Design review: a minibinder against an OB domain-containing protein

The target was an OB domain-containing protein from the Stenosarchaea group, possibly a single domain of it.

Target sequence: MTNQNTDMHLMKAKISEVLDFRSYILEGTVTKPPRTMEGGHVILEIGDGTSAMECAAFEPTKGFRSIIRQLRAGDEVTVYGSVKEGTLNLEKLRLTALNQHENRNPLCCEKRMKSMGRGQGYRCEKCGATAKEQVIESIKRNISTGFYEVPPSARRHLSKPLVRFQ

Starting binder sequence: NRRRRRRFWDLFFEMQDTFFEEIGYGDDDEDEVIALFDRFEDIISQEDFDEDLIFEIFEKLVELIEENLLNEEIIRYLRRKVRRLR

A model of the two together, with the target as the first chain:
């Protein structure tokens, strides 16, 4: 059988206990939202009160990365994967709780105020009103709690490359 | 081909940074921005990617930035970068 349960090699840990070249199950809260990096992989950060862990979704297929991009700061997750050079390579993610409150640009004239730049506040283009801060609003999430994982074929492909050509 | 792909990625990163660092969360267009990021990655990953589709994405991203950011200097810079990349 070519389908093996890769979770058999995973250890639960606190982020402060993580070592390179080991596989873990880490519980945490998203502290930095997902961002795409060179090569097309998506990086986010989680924290568990002991430390922070950078997590990466590598993408031979787009499905998993697209799910990861929908995460927001404050979402509660369990991440599953192998740590290499201080980054956990995601194989599976459980979204355990959604942050349903977000900072939003204030409404003015039935429109969101525009940002004037980082730390510069907001301005209504229609009437010129300004605000210094975002407001906290309830938001609807288009993603559900549950398990999301890299397809087995994608994991197998990534685990087999030979790089001795130099 | 490889060199040009890198230039497209560089501009994409500048637009992504603008959304996260200058605008932040809290705009109604977030789902559309995420979809455009996904589309960019799908297209740019193809061996012979269609540059016209990439430029459509860049123009849409600049429009979304303009709708959410009152900084004409950044908007003009990004539009100039798109034009020079053509």
């Amino acid at each position: 059988m070519t389908n093996q349960n890769t979770d058999m090699h995973l250890m639960k840990a606190k982020i402060s206990e993580v070592l390179d070249f080991r596989s873990y199950i880490l519980e945490g809260t998203v502290t930095k939202p997902p961002r795409t990096m060179e090569g097309g992989h998506v990086i986010l950060e989680i924290g568990d009160g002991t430390s922070a862990m950078e997590c990466a979704a590598f993408e031979p297929t787009k499905g998993f990365r697209s799910i990861i991009r929908q995460l927001r700061a404050g979402d509660e997750v369990t991440v599953y994967g192998s740590v290499k050079e201080g980054t956990l390579n995601l194989e599976k993610l459980r979204l355990t709780a959604l942050n349903q409150h977000e900072n939003r640009n204030p409404l003015c004239c039935e429109k969101r105020m525009k940002s004037m730049g980082r730390g510069q506040g907001y301005r209504c283009e229609k009437c010129g009103a300004t605000a210094k801060e975002q407001v906290i609003e309830s938001i609807k999430r288009n993603i559900s709690t549950g398990f999301y994982e890299v397809p087995p074929s994608a994991r197998r492909h990534l685990s087999k490359p030979l790089v001795r050509f130099q | 081909n490889r060199r040009r792909r890198r230039r497209f990625w560089d501009l994409f990163f500048e637009m992504q940074d603008t959304f996260f660092e200058e605008i932040g969360y809290g705009d109604d267009d977030e789902d559309e921005v995420i979809a455009l990021f996904d589309r960019f990655e799908d297209i740019i990953s193809q061996e012979d990617f269609d540059e016209d589709l990439i430029f459509e994405i860049f123009e849409k991203l600049v429009e979304l930035i303009e709708e959410n950011l009152l900084n004409e200097e950044i908007i003009r810079y990004l539009r100039r970068k798109v034009r020079r990349l053509r």

All structures and effects on binding were computed, not measured.

The first variant combined Y25->Q and D27->G in the loop after binder helix 1, and was predicted to bind better. Q25 kept the tyrosine's packing against target P33, added packing against R72, and hydrogen-bonded with R72 and A73. Binder D27 had only grazed target R104, and the glycine made no lasting contact, though its flexibility may have helped the loop settle as the pose shifted. This variant became the incumbent, the design on which further changes were made.

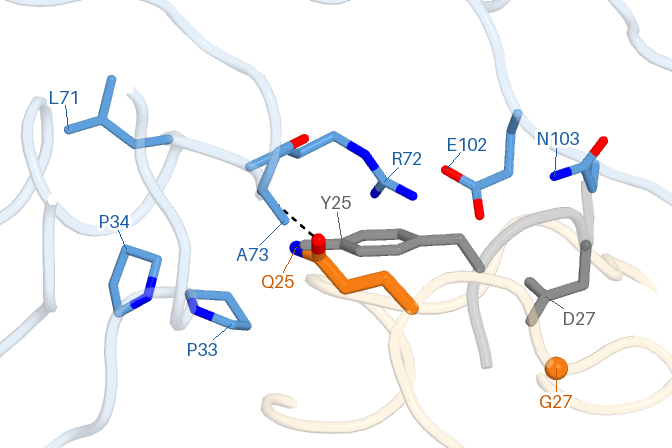
Y25->Q and D27->G near target P33, R72, A73 and E102, with old side chains gray, new ones orange and target residues blue. These views use one predicted model apiece and draw its polar contacts as dashes; the text follows the consensus of the predictions, so the two can differ.

Q16->E in helix 1, with L70->V in the loop after helix 3, gave a large predicted loss. Binder Q16 had rested against target R35 and hydrogen-bonded to the backbone of T36, while L70 had lain against target E102, R104 and I139. The variant could not be placed reliably. Glutamate lacks glutamine's side-chain hydrogen-bond donor, which may have mattered more than any attraction to the arginine.

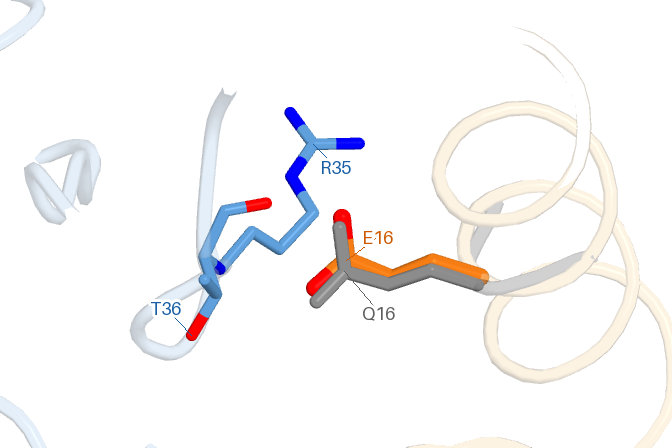
Q16->E, overlaid on the earlier pose, beside target R35 and T36.

Predicted affinity fell sharply with F20->P and the reversion Q25->Y, and no dependable pose emerged. Binder F20 had covered target P33 and R35 from helix 1, where proline would remove the aromatic surface and probably distort the backbone. The reversion also put at risk the loop's bonds to target R72 and A73.

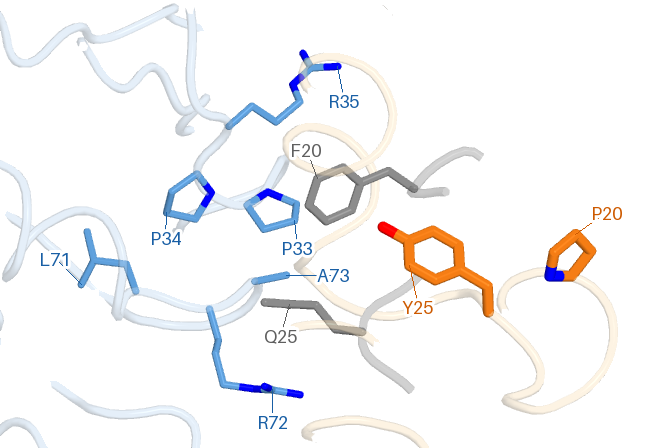
F20->P and Q25->Y, overlaid on the earlier pose, near target P33, R35, R72 and A73.

F13->Y and F20->L, both in helix 1, left predicted binding about the same and were not kept. Binder Y13 still lay against target M37, and traded packing on target E38 for a hydrogen bond to its backbone. L20 met target P33 and R35 as phenylalanine had, so both replacements appeared to be adequate stand-ins here.

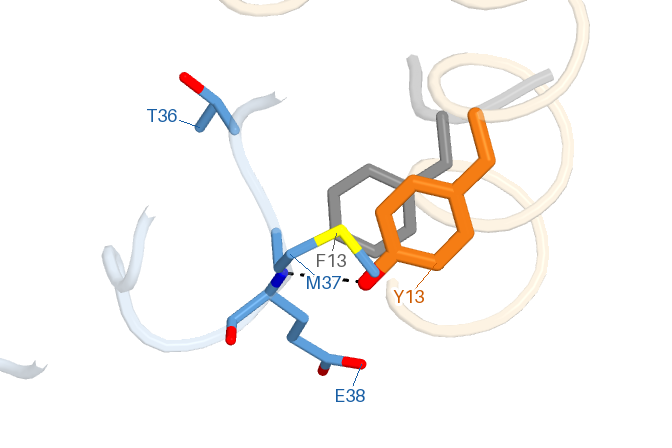
F13->Y beside target T36, M37 and E38.

A variant carrying E30->K, D31->S, N68->D and N71->S was predicted to bind far worse. Binder N68, in helix 3, had made a backbone hydrogen bond to target R72, while the other three positions had little or no contact. With no trustworthy pose, the cause stayed unclear, although making helix 2 less acidic may have suited this arginine-rich site poorly.

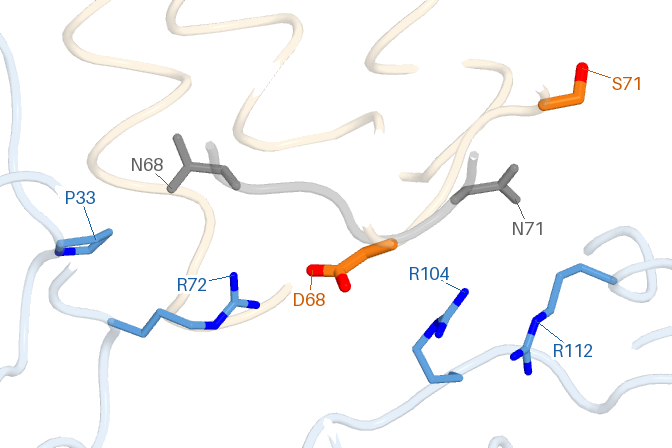
N68->D and N71->S, overlaid on the earlier pose, with target P33, R72, R104 and R112.

Pairing F12->L with F20->M in helix 1 produced a large predicted loss and left the binder's placement uncertain. F12 had no persistent target contact in the incumbent, whereas F20 sat against target P33 and R35. Removing both rings may have weakened that patch or the binder's own packing.

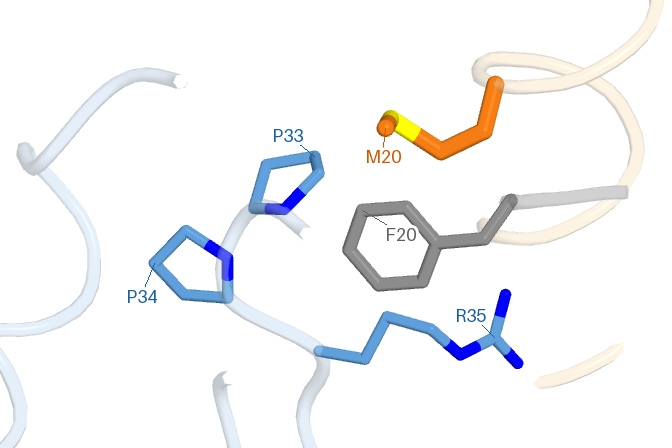
F20->M beside target P33, P34 and R35.

With E30->H in helix 2 and E67->D in helix 3, predicted affinity increased. Binder E30 had made no lasting contact, but H30 lay against target R72 and hydrogen-bonded to it, plausibly because a flat ring fits against arginine's flat end. The shorter D67 gave up a salt bridge to target R69. The pose shifted, and helix 1 regained contacts, including binder F12 with target T36. Both changes were carried forward.

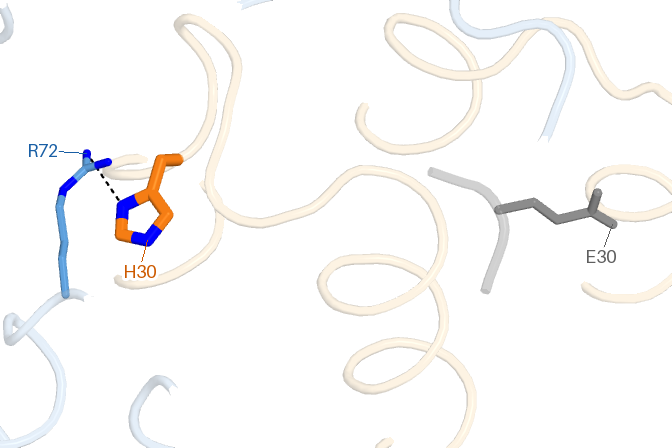
E30->H beside target R72, with the old binder overlaid on the new pose.

The combination of I23->V, D38->E, I43->A and L69->G brought a predicted gain. In helix 2, binder E38 kept the salt bridge to target R69, packed against it and hydrogen-bonded to S66, suggesting that the extra reach helped. Binder L69 had leaned on target S115, whereas glycine lay lightly along N105 and the R112 to S115 stretch. Neither binder V23 nor A43 held a target contact. No single change could be credited, and all four entered the incumbent.

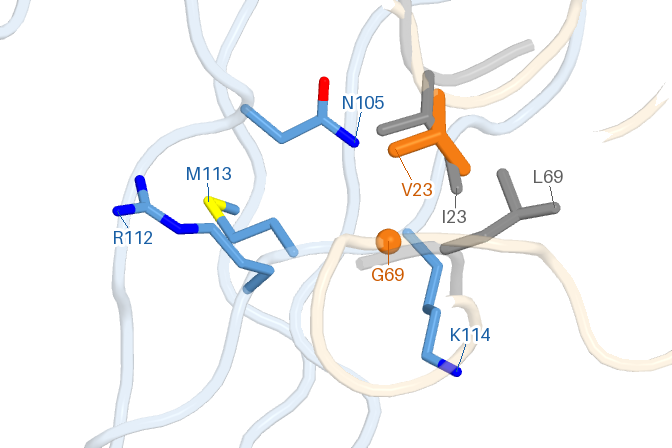
L69->G and I23->V, with target N105, R112, M113 and K114 and the old binder overlaid on the new pose.

The variant with D31->V and L70->V was predicted to bind better and became the incumbent. Binder position 31 lost its hydrogen bond to target N142, but V70 formed a backbone hydrogen bond to target K114, which leucine had only brushed. Binder N68 also gained a backbone bond to target N105, and W9 settled against target T36 and M37. The earlier loss involving L70->V therefore probably reflected Q16->E or the different surroundings at that stage.

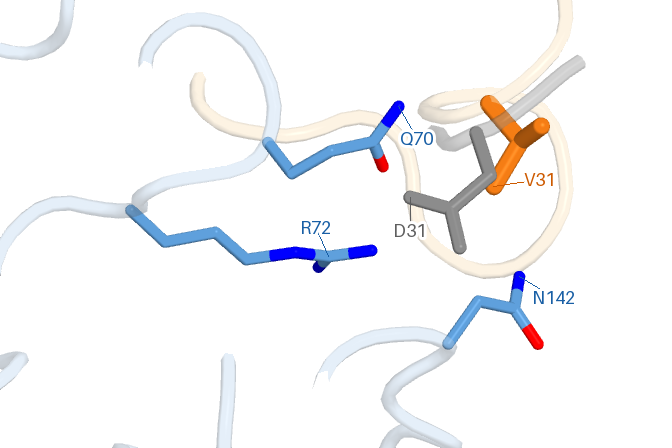
D31->V near target Q70, R72 and N142.

Predicted affinity decreased with R6->Q, D17->N, F20->L and E41->K. Binder E41, in helix 2, had formed salt bridges with target R65 and R69, and lysine put a positive charge beside both, the likeliest cause. L20 retained only target P33 from the P33 to R35 patch that phenylalanine had covered. Binder positions 6 and 17 had little contact before or after.

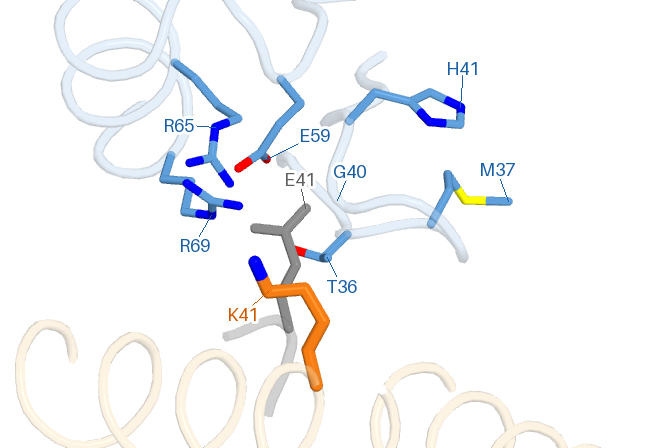
E41->K among target T36, E59, R65 and R69.

F12->Y together with V70->E led to a large predicted loss. Binder Y12 added a hydrogen bond to target T36, but nearby W9 lost its packing on target T36, M37 and E38. Binder E70 lost the backbone bond to target K114 and formed no salt bridge in return. Either disturbance could have been responsible.

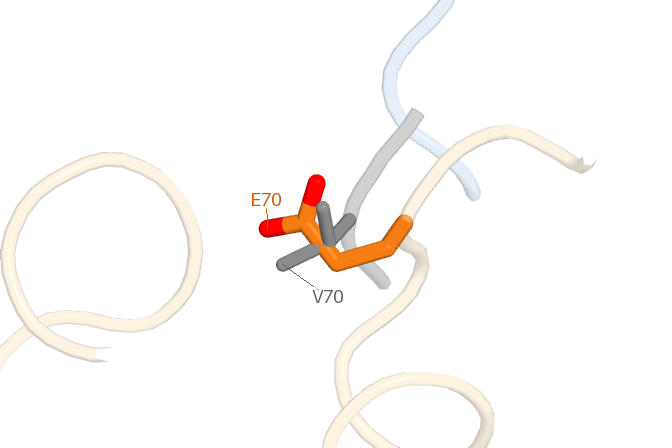
V70->E, with no target residue close enough to be drawn.

The set Q16->K, G27->D, E41->D and D42->W was predicted to bind much worse. Binder K16 lost the hold on target R35 and T36, and D27 lost glycine's backbone bonds to target R72 and E102. The binder adopted a different pose, with D41 at target R35 and T36 and W42 against target R72. These new contacts apparently did not make up for the old ones, which included salt bridges to target K62, R65 and R69.

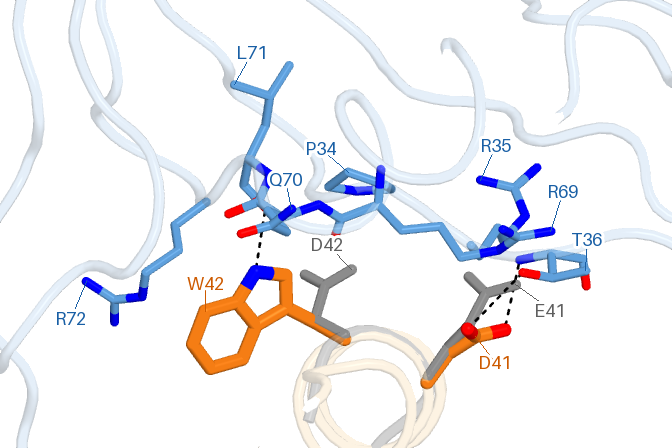
E41->D and D42->W near target R35, T36, Q70 and R72, with the old binder overlaid on the new pose.

R6->K and V70->A made no appreciable difference to predicted affinity, so the incumbent stood. Binder position 6 remained off the interface, and A70 preserved the hydrogen bond to target K114. That bond came from the binder's backbone, which probably explained why a smaller side chain served as well.

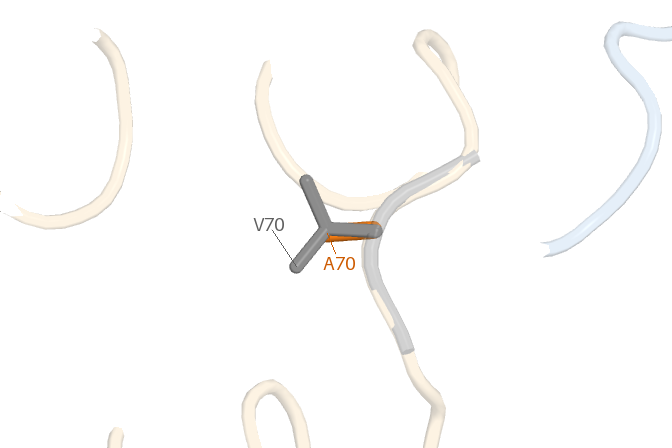
V70->A, with no target residue near enough to appear.

A large predicted loss followed F12->Y, F20->V, H30->Y and N71->F. Binder V20 scarcely reached target P33 and R35, and valine is also a poor helix former. Y12 stayed on target T36, but binder W9 again lost its packing, as in the earlier variant with this tyrosine. Y30 remained against target R72 and bonded to the R69 backbone, while F71 traded a hydrogen bond to target S115 for broader packing. The damage may thus have centred on helix 1.

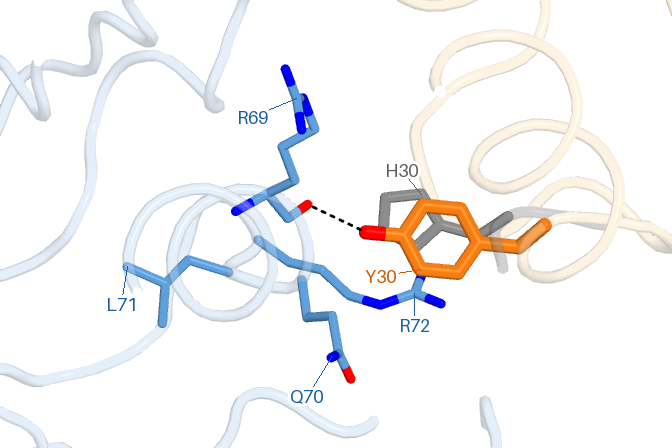
H30->Y beside target R69, Q70, L71 and R72.

With F20->L and D28->H, the binder was predicted to bind worse. L20 held target P33 and R35 but missed P34, the loop residue H28 lost aspartate's faint contact with target R104, and binder W9 lost its packing. Leucine had been tolerated before F20 reached target P34, so either the ring now mattered more or removing the acidic residue was costly.

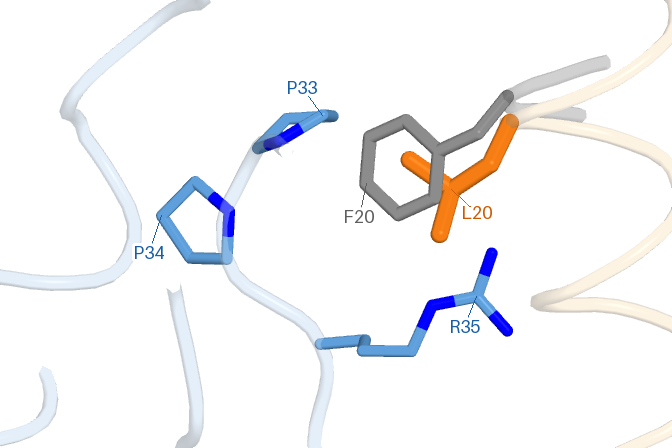
F20->L beside target P33, P34 and R35.

I34->P and G69->A lowered predicted affinity greatly, leaving no credible pose. Binder I34 had rested on target R69, and proline probably disrupted helix 2. Binder G69 had made backbone hydrogen bonds to target N105 and S115, a close approach that even a methyl group might hinder, though the proline alone could have explained the result.

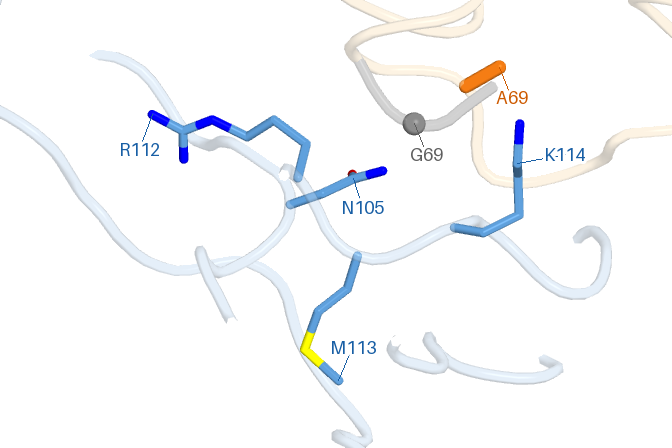
G69->A, overlaid on the earlier pose, near target N105, R112, M113 and K114.

Combining R6->Y, F13->Y, G27->L and E41->L caused a large predicted loss, and the complex could not be modelled with confidence. Leucine could not reproduce binder E41's salt bridges to target R65 and R69, and at position 27 it may have strained the loop that bonded to target R72 and E102. The tyrosines were weaker suspects, since binder R6 had no lasting contact and F13->Y had been tolerated before.

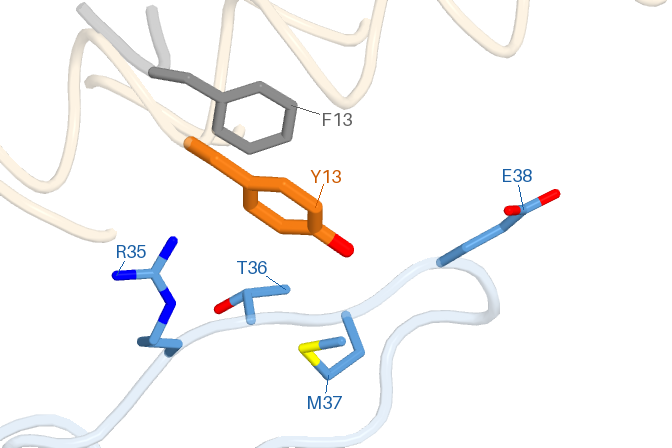
F13->Y beside target R35, T36, M37 and E38.

The variant with H30->F and the reversion G69->L was predicted to bind far worse. Binder F30 still lay against target R72, but L69 replaced glycine's backbone bonds to target N105 and S115 with simple packing on S115. The pose shifted, and binder Q25 and G26 lost their bonds to target E102. Bulk at position 69 seemed the likelier cause, although it was not tested alone.

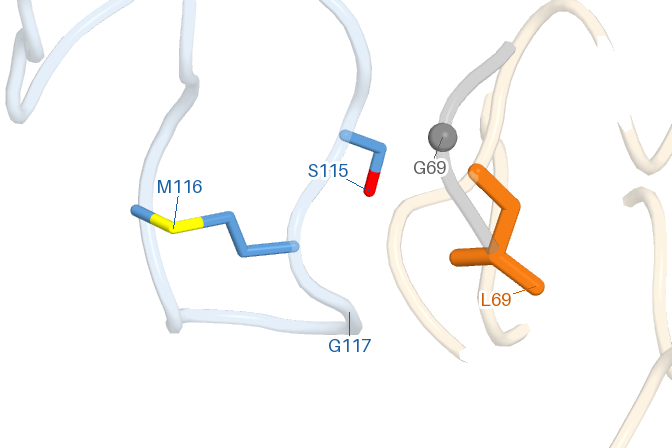
G69->L near target S115, M116 and G117, with the old binder overlaid on the new pose.

The best design overall was the incumbent carrying I23->V, Y25->Q, D27->G, E30->H, D31->V, D38->E, I43->A, E67->D, L69->G and L70->V. It was predicted to bind far better than the start, and its interface was modelled with confidence.

Final binder sequence: NRRRRRRFWDLFFEMQDTFFEEVGQGGDDHVEVIALFERFEDAISQEDFDEDLIFEIFEKLVELIEDNGVNEEIIRYLRRKVRRLR

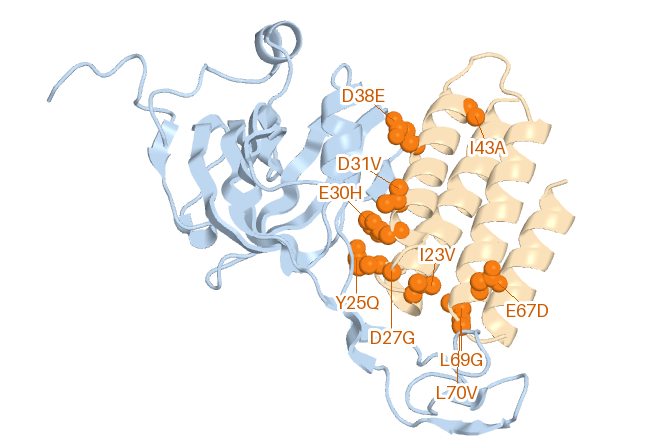
The whole final complex, with the target pale blue, the binder pale orange and side chains that differ from the start as orange spheres.

Changes were always made in groups, so the preferences at individual positions were inferred. On binder helix 1, the predictions favored aromatic W9, F12, F13 and F20 over target P33 to E38, with a neutral Q16 bonding to the target T36 backbone. On helix 2, they favored acidic E38, E41 and D42 facing target K62, R65 and R69, hydrophobic I34 against target R69, and histidine at position 30 against target R72. In the binder's loops, they favored Q25 and small residues that let the backbone do the bonding: G26 and G27 toward target R72, E102 and R104, G69 toward target N105 and S115, and valine or alanine at 70 toward target K114.

The predictions disfavored variants with proline in the binder's helices, a charge at position 16, tyrosine at 12, anything tried in place of glutamate at 41, or larger residues in place of G27 and G69. At position 20 they favored keeping phenylalanine, with leucine tolerated only in an earlier background.